Editing a nanobody against a Heligmosomoides polygyrus anticodon-binding domain-containing protein

The target protein has this sequence: MRPLVAPIKCSVLPISANERLNPIIDAVREELARYDLSYRVDDSAGSIGRRYARTDEIGIPFGVTVDFESEKEPWTVTLRHAESMEQIRLDLTELGSVVSALVSERMDWKTAQQKYPKFEAKSD

The starting binder, a nanobody, has this one: QVQLVESGGGLVQAGGSLRLSCGASGTIEPPLYMGWYRQASGKQRELVASILRSGSTYYADSVKGRFTISRDNAKNTVYLQMNSLKPEDTAVYYCKAYLYVSGPLHAYWGQGTQVTVSS

Folding the sequences together gives this model.
């Protein structure tokens, strides 16, 4: 589903239930809301890979993951593009503008990949 | 310009108390997030306590029950009440804030204040 027409633009996926991630999760929620980007938090049980699969099944075009690297300064998140299954890591302060540009098709995913470091999840 | 100014650090005996303050100036909206971090000599900076604009708080396990974070939105100030201080709490304490300034979100750090707990 094209991001422009998807009802929910982002899943927000905490890597852990540990409440030390809550400030970052809440900052992500506020950032997305500031840009009028609809989202849902997926803090369900299971591996991150299974939650990515759930995001894909319900047609959500982007996944934003908050992990333990996110809390190192400066705060970062990963952004997953559902169609390509590729990910980047970006500063939290840039998240809203980047996702907004991708959803509105002002930027394509390839351009985002050129601007930000690729993120490759390590195997368990 | 947004500036964060810490105060309240110093030397105290183990078991004592200190109250740190961090004032944010040059902002229109209350900060989204304000937090206290500390860095002991030779160690990485770690989050100690934080408070969101909503009032929700977080504490590191090492300080739960001893430290209390609070905020005064009218003054854009965050406080860290530190009770039952231990020598292991000795560090430079830094204030951090996330604020919306002219649209975009920005992160700001204070200069740090030394806390020294003698045994």
């Amino acid at each position: 589903m094209r991001p422009l027409v998807a009802p929910i633009k982002c899943s927000v996926l905490p890597i852990s239930a540990n409440e030390r991630l809550n400030p970052i999760i809440d900052a992500v929620r506020e950032e997305l809301a500031r840009y009028d980007l609809s989202y849902r938090v997926d803090d369900s049980a299971g591996s991150i890979g299974r939650r990515y699969a759930r995001t894909d099944e319900i047609g959500i075009p982007f996944g934003v993951t908050v992990d333990f690297e996110s809390e190192k300064e400066p705060w970062t998140v990963t952004l997953r593009h559902a169609e390509s299954m590729e990910q980047i890591r970006l500063d939290l302060t840039e998240l809203g503008s980047v996702v907004s540009a991708l959803v509105s098709e002002r930027m394509d995913w390839k351009t985002a990949q050129q601007k930000y470091p690729k993120f490759e999840a390590k195997s368990d | 310009q947004v500036q964060l100014v810490e105060s309240g650090g110093g030397l105290v005996q183990a078991g004592g108390s200190l109250r740190l303050s961090c004032g944010a100036s040059g902002t229109i909206e209350p900060p989204l997030y304000m937090g206290w971090y500390r860095q002991a000599s030779g160690k990485q900076r770690e989050l100690v306590a934080s408070i969101l604009r909503s009032g929700s708080t977080y504490y590191a396990d090492s300080v739960k029950g001893r430290f209390t974070i609070s905020r005064d939105n009218a003054k854009n100030t965050v406080y860290l009440q530190m009770n039952s201080l231990k020598p292991e709490d000795t560090a430079v304490y830094y204030c951090k804030a996330y604020l919306y300034v002219s649209g975009p979100l920005h992160a700001y750090w204070g200069q740090g204040t030394q806390v020294t707990v003698s045994s």

The site is mostly helical. Target residues Glu19, Arg20, Asp26, Glu30, Glu31 and Arg34 form a charged stretch around the small nonpolar Pro23 and Ala27. Thr93 lies in another helix, and Glu73 and Trp75 in a loop. Numbering is sequential along each chain and follows no antibody scheme. All structures, and all judgments of whether an edit strengthens or weakens binding, are computed rather than measured. Each mutant is made from the best design so far and compared with it.

Following Y98L in CDR3, the complex is predicted to be more stable. Binder Tyr98 rests against target Trp75, and Leu98 does too, which suggests that a more compact hydrocarbon side chain fits better beside the indole ring. Y98L is carried forward.

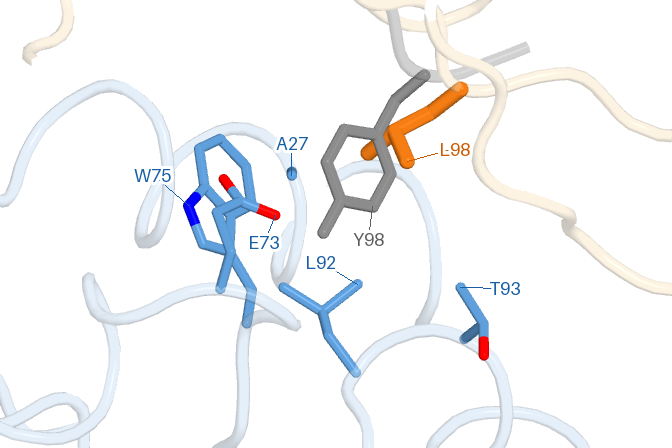
Y98L is shown with the old side chain in gray, the new in orange and target residues, including Ala27, Glu73 and Trp75, in blue. In every panel, a dashed line is a polar contact in that particular model; a bond that most other predictions lack is treated as absent in the text.

The predicted effect of L32D in CDR1 is strongly detrimental. Binder Leu32 covers target Ala27 and Glu30, whereas the mutant cannot be placed reliably. Aspartate probably removes nonpolar contact while setting one negative charge beside another. Leu32 stays.

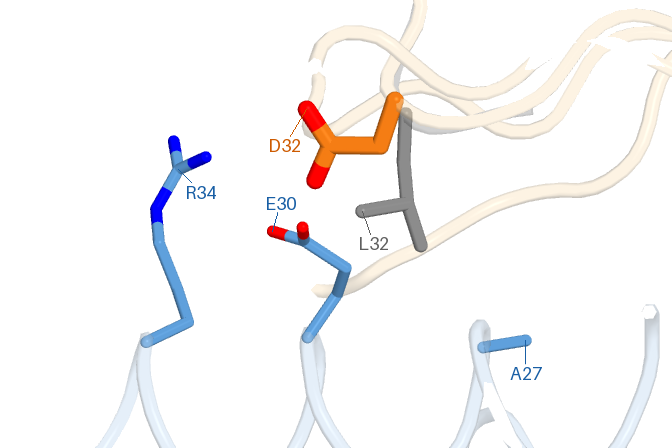
L32D is shown with target Ala27, Glu30 and Arg34.

Given H106N in CDR3, predicted binding drops. Either side chain only grazes target Thr93, but binder Leu32 loses its packing against target Ala27, as does binder Lys96 against target Glu73. The cost may therefore be indirect, and His106 is retained.

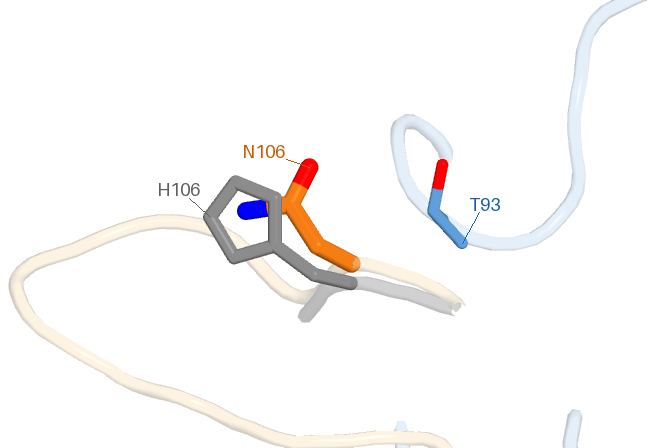
H106N is shown with target Thr93.

Following Y58K in CDR2, the modelled complex is far less stable. Binder Tyr58 lies across target Glu19, Arg20 and Pro23, and with lysine no dependable binding arrangement emerges. A flexible, charged chain seems a poor substitute for the broad ring, so Tyr58 stays.

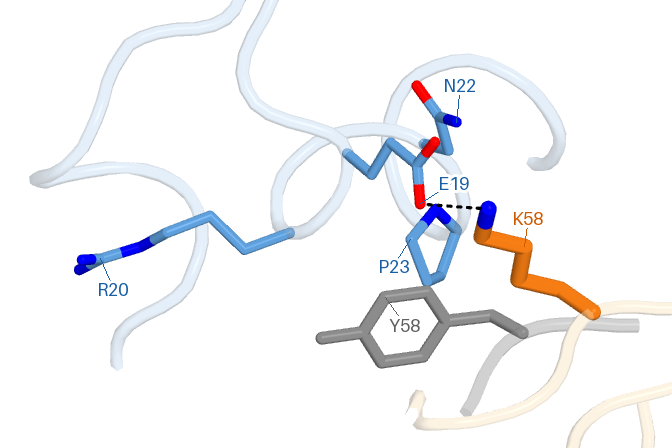
Y58K is shown with target Glu19, Arg20, Asn22 and Pro23.

The computed effect of Y100D in CDR3 is very unfavorable. Binder Tyr100 hydrogen-bonds to target Glu31 and leans on Arg34, while the mutant's position is uncertain. Aspartate is probably too short for that role and may repel Glu31. The edit is discarded.

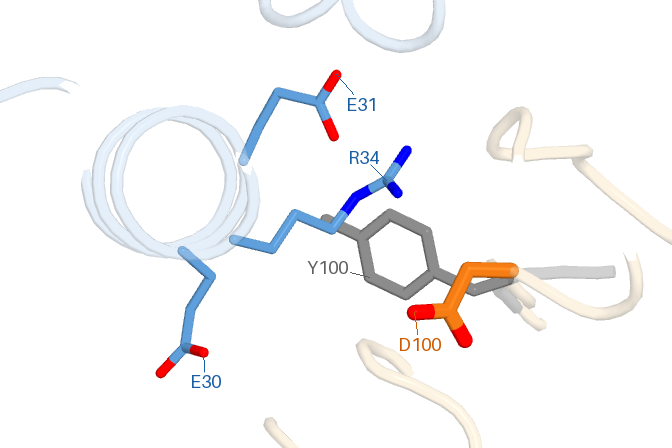
Y100D is shown with target Glu30, Glu31 and Arg34.

With L32W, expected binding drops steeply. Leucine's fit against target Ala27 and Glu30 gives way to a complex too uncertain to interpret. Tryptophan is hydrophobic but may be too bulky so close to the helix, and Leu32 remains.

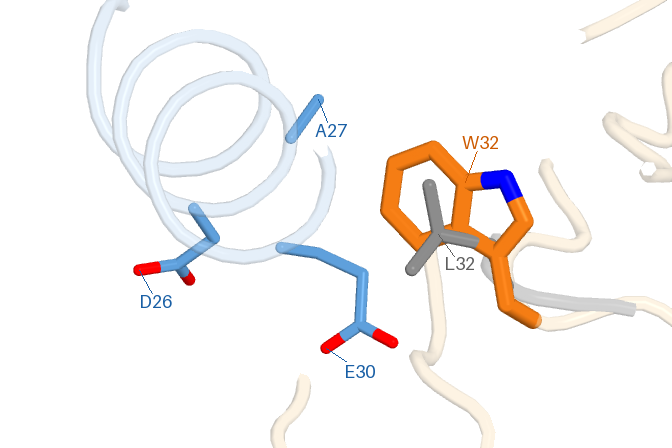
L32W is shown with target Asp26, Ala27 and Glu30.

Following L98T, the complex is predicted to be much less stable. Binder Leu98 meets target Trp75, but the threonine mutant has no trustworthy placement. A shorter, partly polar side chain probably covers the indole poorly, so Leu98 is kept.

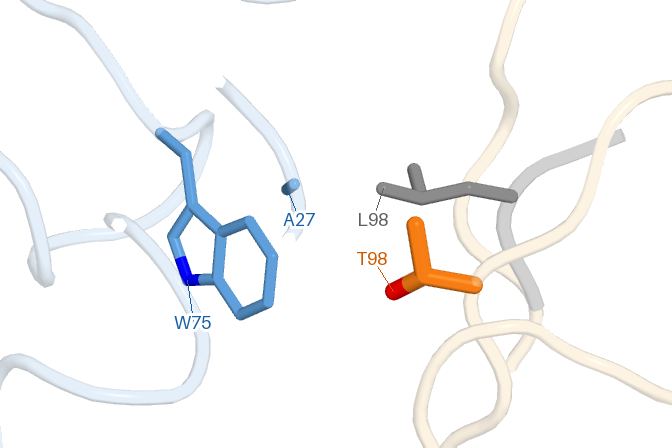
L98T is shown with target Ala27 and Trp75.

The predicted effect of S50M in CDR2 is detrimental. Binder Ser50 hardly reaches target Pro23, whereas methionine presses against Pro23 and Trp75, and binder Tyr37 gains contact with target Glu73. However, binder Tyr58 leaves target Glu19 and Arg20 to meet Asn22 and hydrogen-bond to Asp26. That rearrangement may cost more than the new contacts return. Ser50 stays.

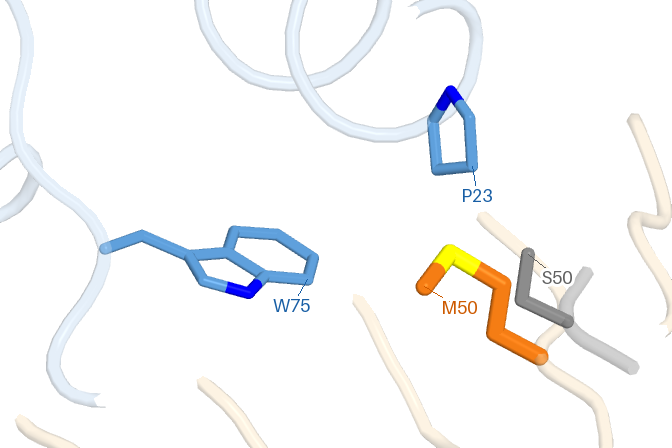
S50M is shown with target Pro23 and Trp75.

Given L32F, computed binding falls sharply. Phenylalanine touches target Ala27 and Glu30 just as leucine does, so the contacts do not explain the loss. Taken with L32W, it suggests limited room for a ring. The edit is dropped.

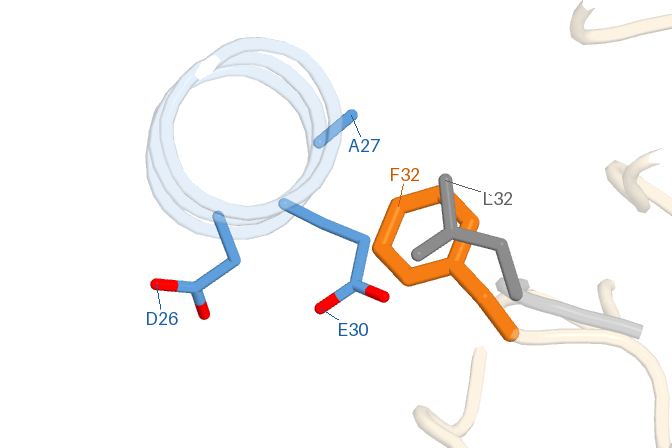
L32F is shown with target Asp26, Ala27 and Glu30.

Following S56N in CDR2, the modelled complex is more stable. Serine and asparagine both merely brush target Asp26, so the contacts offer no clear reason for the gain. S56N joins Y98L in the best design so far.

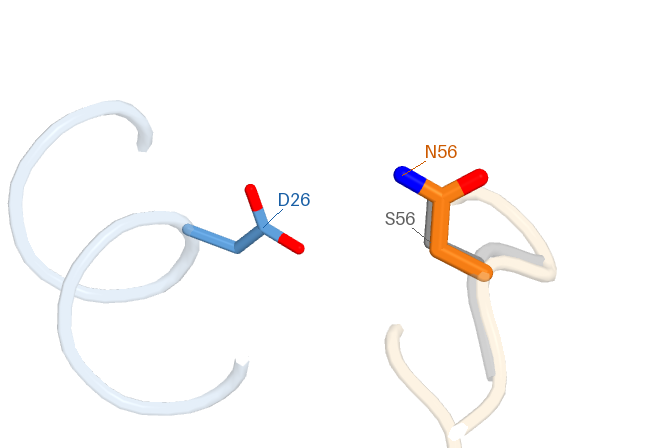
S56N is shown with target Asp26.

The expected effect of E29L in CDR1 is severely detrimental. Binder Glu29 forms a salt bridge with target Arg34, while leucine finds no lasting contact. Binder Arg53 no longer sits close to that same arginine, but any relief from repulsion apparently fails to repay the lost bridge. Glu29 is retained.

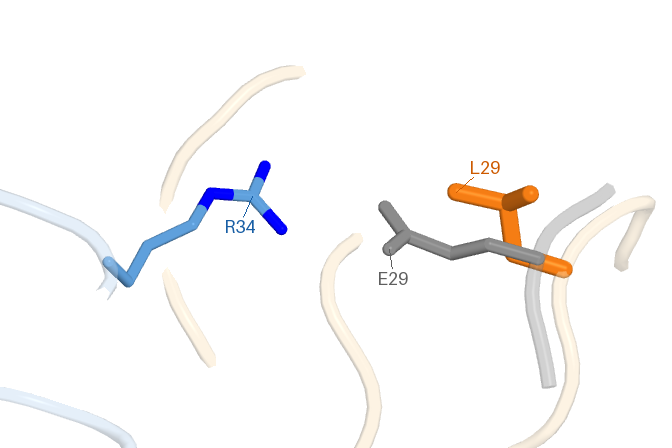
E29L is shown with target Arg34.

Given L98A, predicted binding drops sharply. Binder Leu98 lies against target Trp75, whereas the alanine mutant settles into no reliable arrangement. A lone methyl group is probably too small to fill the space beside the indole. Together with the tyrosine and threonine results, this suggests that the position suits a nonpolar side chain of medium size. Leu98 remains.

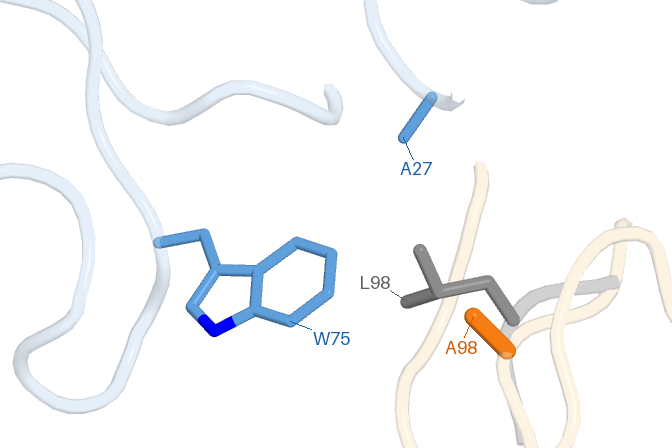
L98A is shown with target Ala27 and Trp75.

Following L32P in CDR1 together with R53Y in CDR2, the modelled complex is much less stable. Proline gives up leucine's contact with target Ala27 and only skims Glu30. Binder Arg53, though near the like-charged target Arg34, forms a salt bridge with Glu30, whereas tyrosine has no consistent partner. Elsewhere, binder Leu47 gains target Pro23, but binder Lys96 and Leu98 lose their packing against target Glu73 and Trp75. The loss cannot be assigned to either edit alone, and neither is kept.

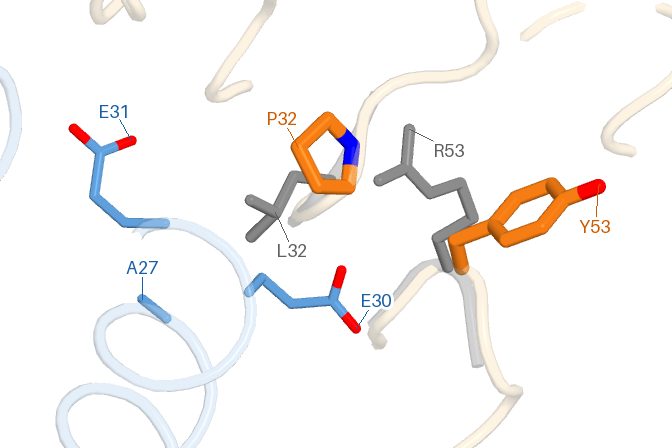
L32P and R53Y are shown with target Ala27, Glu30 and Glu31.

The computed effect of Y33A in CDR1 with H106T in CDR3 is very unfavorable. Binder Tyr33 rests on target Trp75 and binder His106 just reaches target Thr93, but the mutant cannot be positioned with confidence. Removing the ring beside Trp75 is a plausible cause, although H106N suggests that replacing the histidine can also be costly. Both edits are discarded.

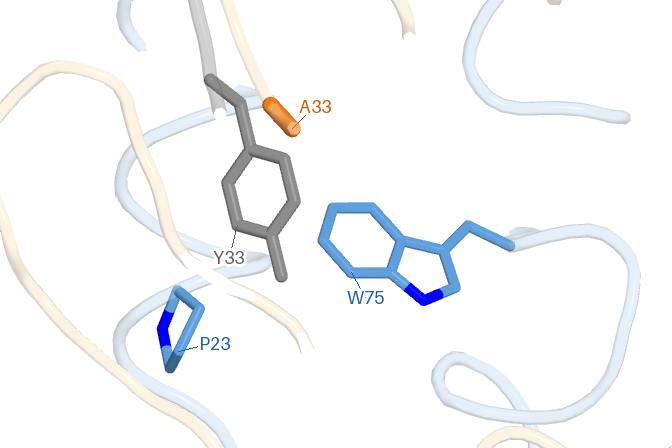
Y33A is shown with target Pro23 and Trp75.

With K96R in CDR3, predicted binding drops greatly. Arginine preserves lysine's packing and salt bridge with target Glu73, leaving the loss unexplained by contacts. Its larger charged group may fit less well. Lys96 stays.

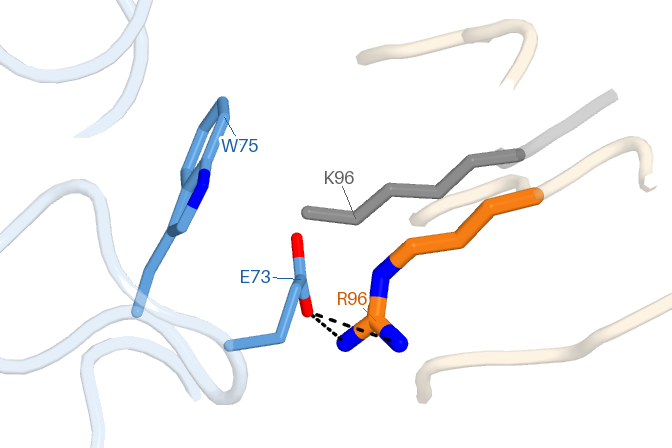
K96R is shown with target Glu73 and Trp75.

Following I28T in CDR1 and L52F in CDR2, the complex is expected to be more stable. Binder position 28 makes no persistent target contact before or after. Binder Leu52 touches target Asp26, and phenylalanine extends this to Pro23 and Ala27. Binder Leu47 also gains target Pro23, while binder Leu32 loses target Ala27. Wider coverage of the helix may explain the gain, but neither edit is tested alone. Both are carried forward.

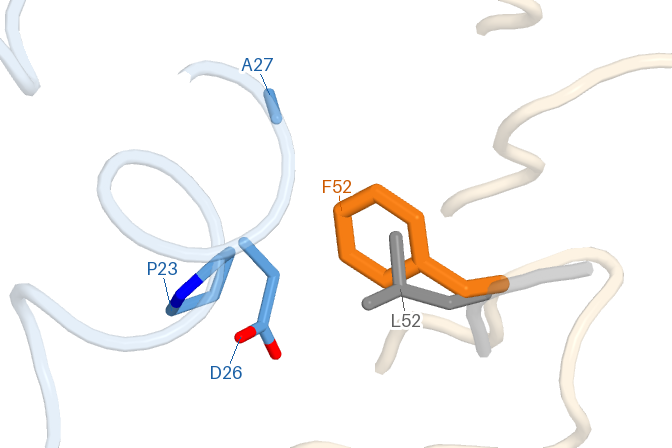
L52F is shown with target Pro23, Asp26 and Ala27.

The predicted effect of Y58R is strongly detrimental. Arginine trades tyrosine's packing against target Glu19, Arg20 and Pro23 for a hydrogen bond to the Arg20 backbone and a salt bridge with Glu71. Binder Arg53 gains a salt bridge with target Glu30 and binder Asn56 a hydrogen bond to target Asp26, while binder Leu47 leaves Pro23. The new polar contacts apparently cannot replace the ring, so Tyr58 remains.

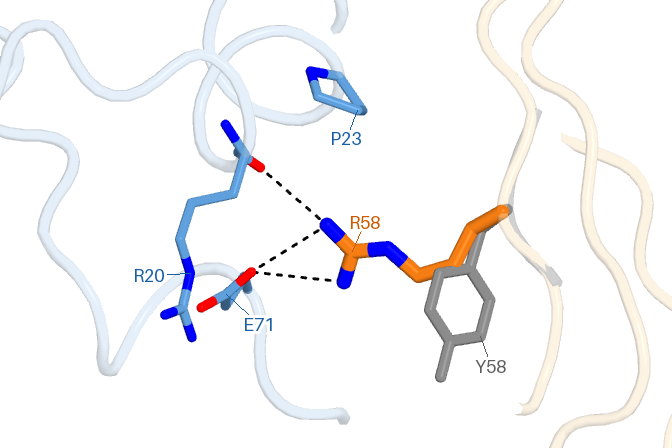
Y58R is shown with target Arg20, Pro23 and Glu71, with the old binder laid onto the new pose.

Given F52I, computed binding rises. Isoleucine keeps phenylalanine's contacts with target Asp26 and Ala27 and exchanges Pro23 for Glu30. Binder Leu32 regains target Ala27, although binder Tyr37 loses a hydrogen bond to target Glu73. The smaller, branched side chain may share the helix surface with Leu32 more easily. F52I is kept.

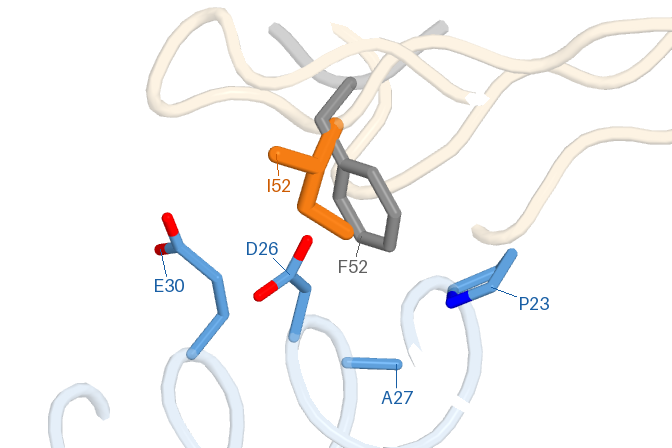
F52I is shown with target Pro23, Asp26, Ala27 and Glu30.

The best design overall carries I28T, L52I, S56N and Y98L and is predicted to bind far better than the start, with a confidently modelled interface: QVQLVESGGGLVQAGGSLRLSCGASGTTEPPLYMGWYRQASGKQRELVASIIRSGNTYYADSVKGRFTISRDNAKNTVYLQMNSLKPEDTAVYYCKALLYVSGPLHAYWGQGTQVTVSS

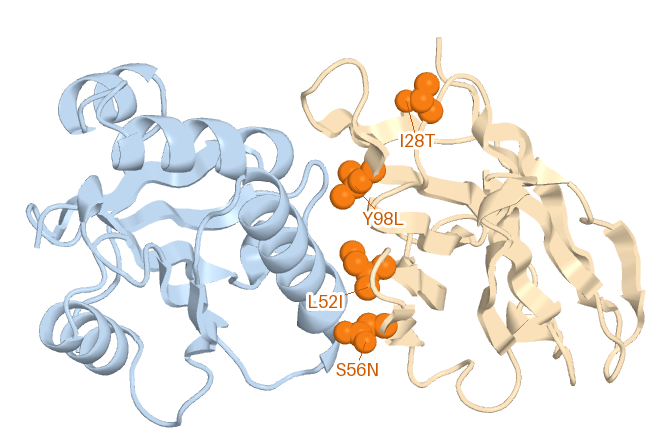
The final complex is shown with the target in pale blue, the binder in pale orange and the side chains that differ from the start as orange spheres.

Against this target, the predictions favor nonpolar side chains of well-matched size. Binder Leu32 and Ile52 cover the helix around target Ala27 and Glu30, and binder Leu98 joins Tyr33 against target Trp75. They also favor tyrosine at binder position 58, across target Glu19, Arg20 and Pro23, and at 100, beside target Glu31 and Arg34. Salt bridges from binder Glu29 to target Arg34 and from binder Lys96 to target Glu73 are worth preserving, and Asn56 and His106 are preferred at the binder's rim.

The predictions disfavor aromatic rings or aspartate at binder position 32, small side chains at 98, positive charges at 58, aspartate at 100, methionine at 50 and even arginine at 96. Here, added contacts seem to count for little when they displace packing that already fits.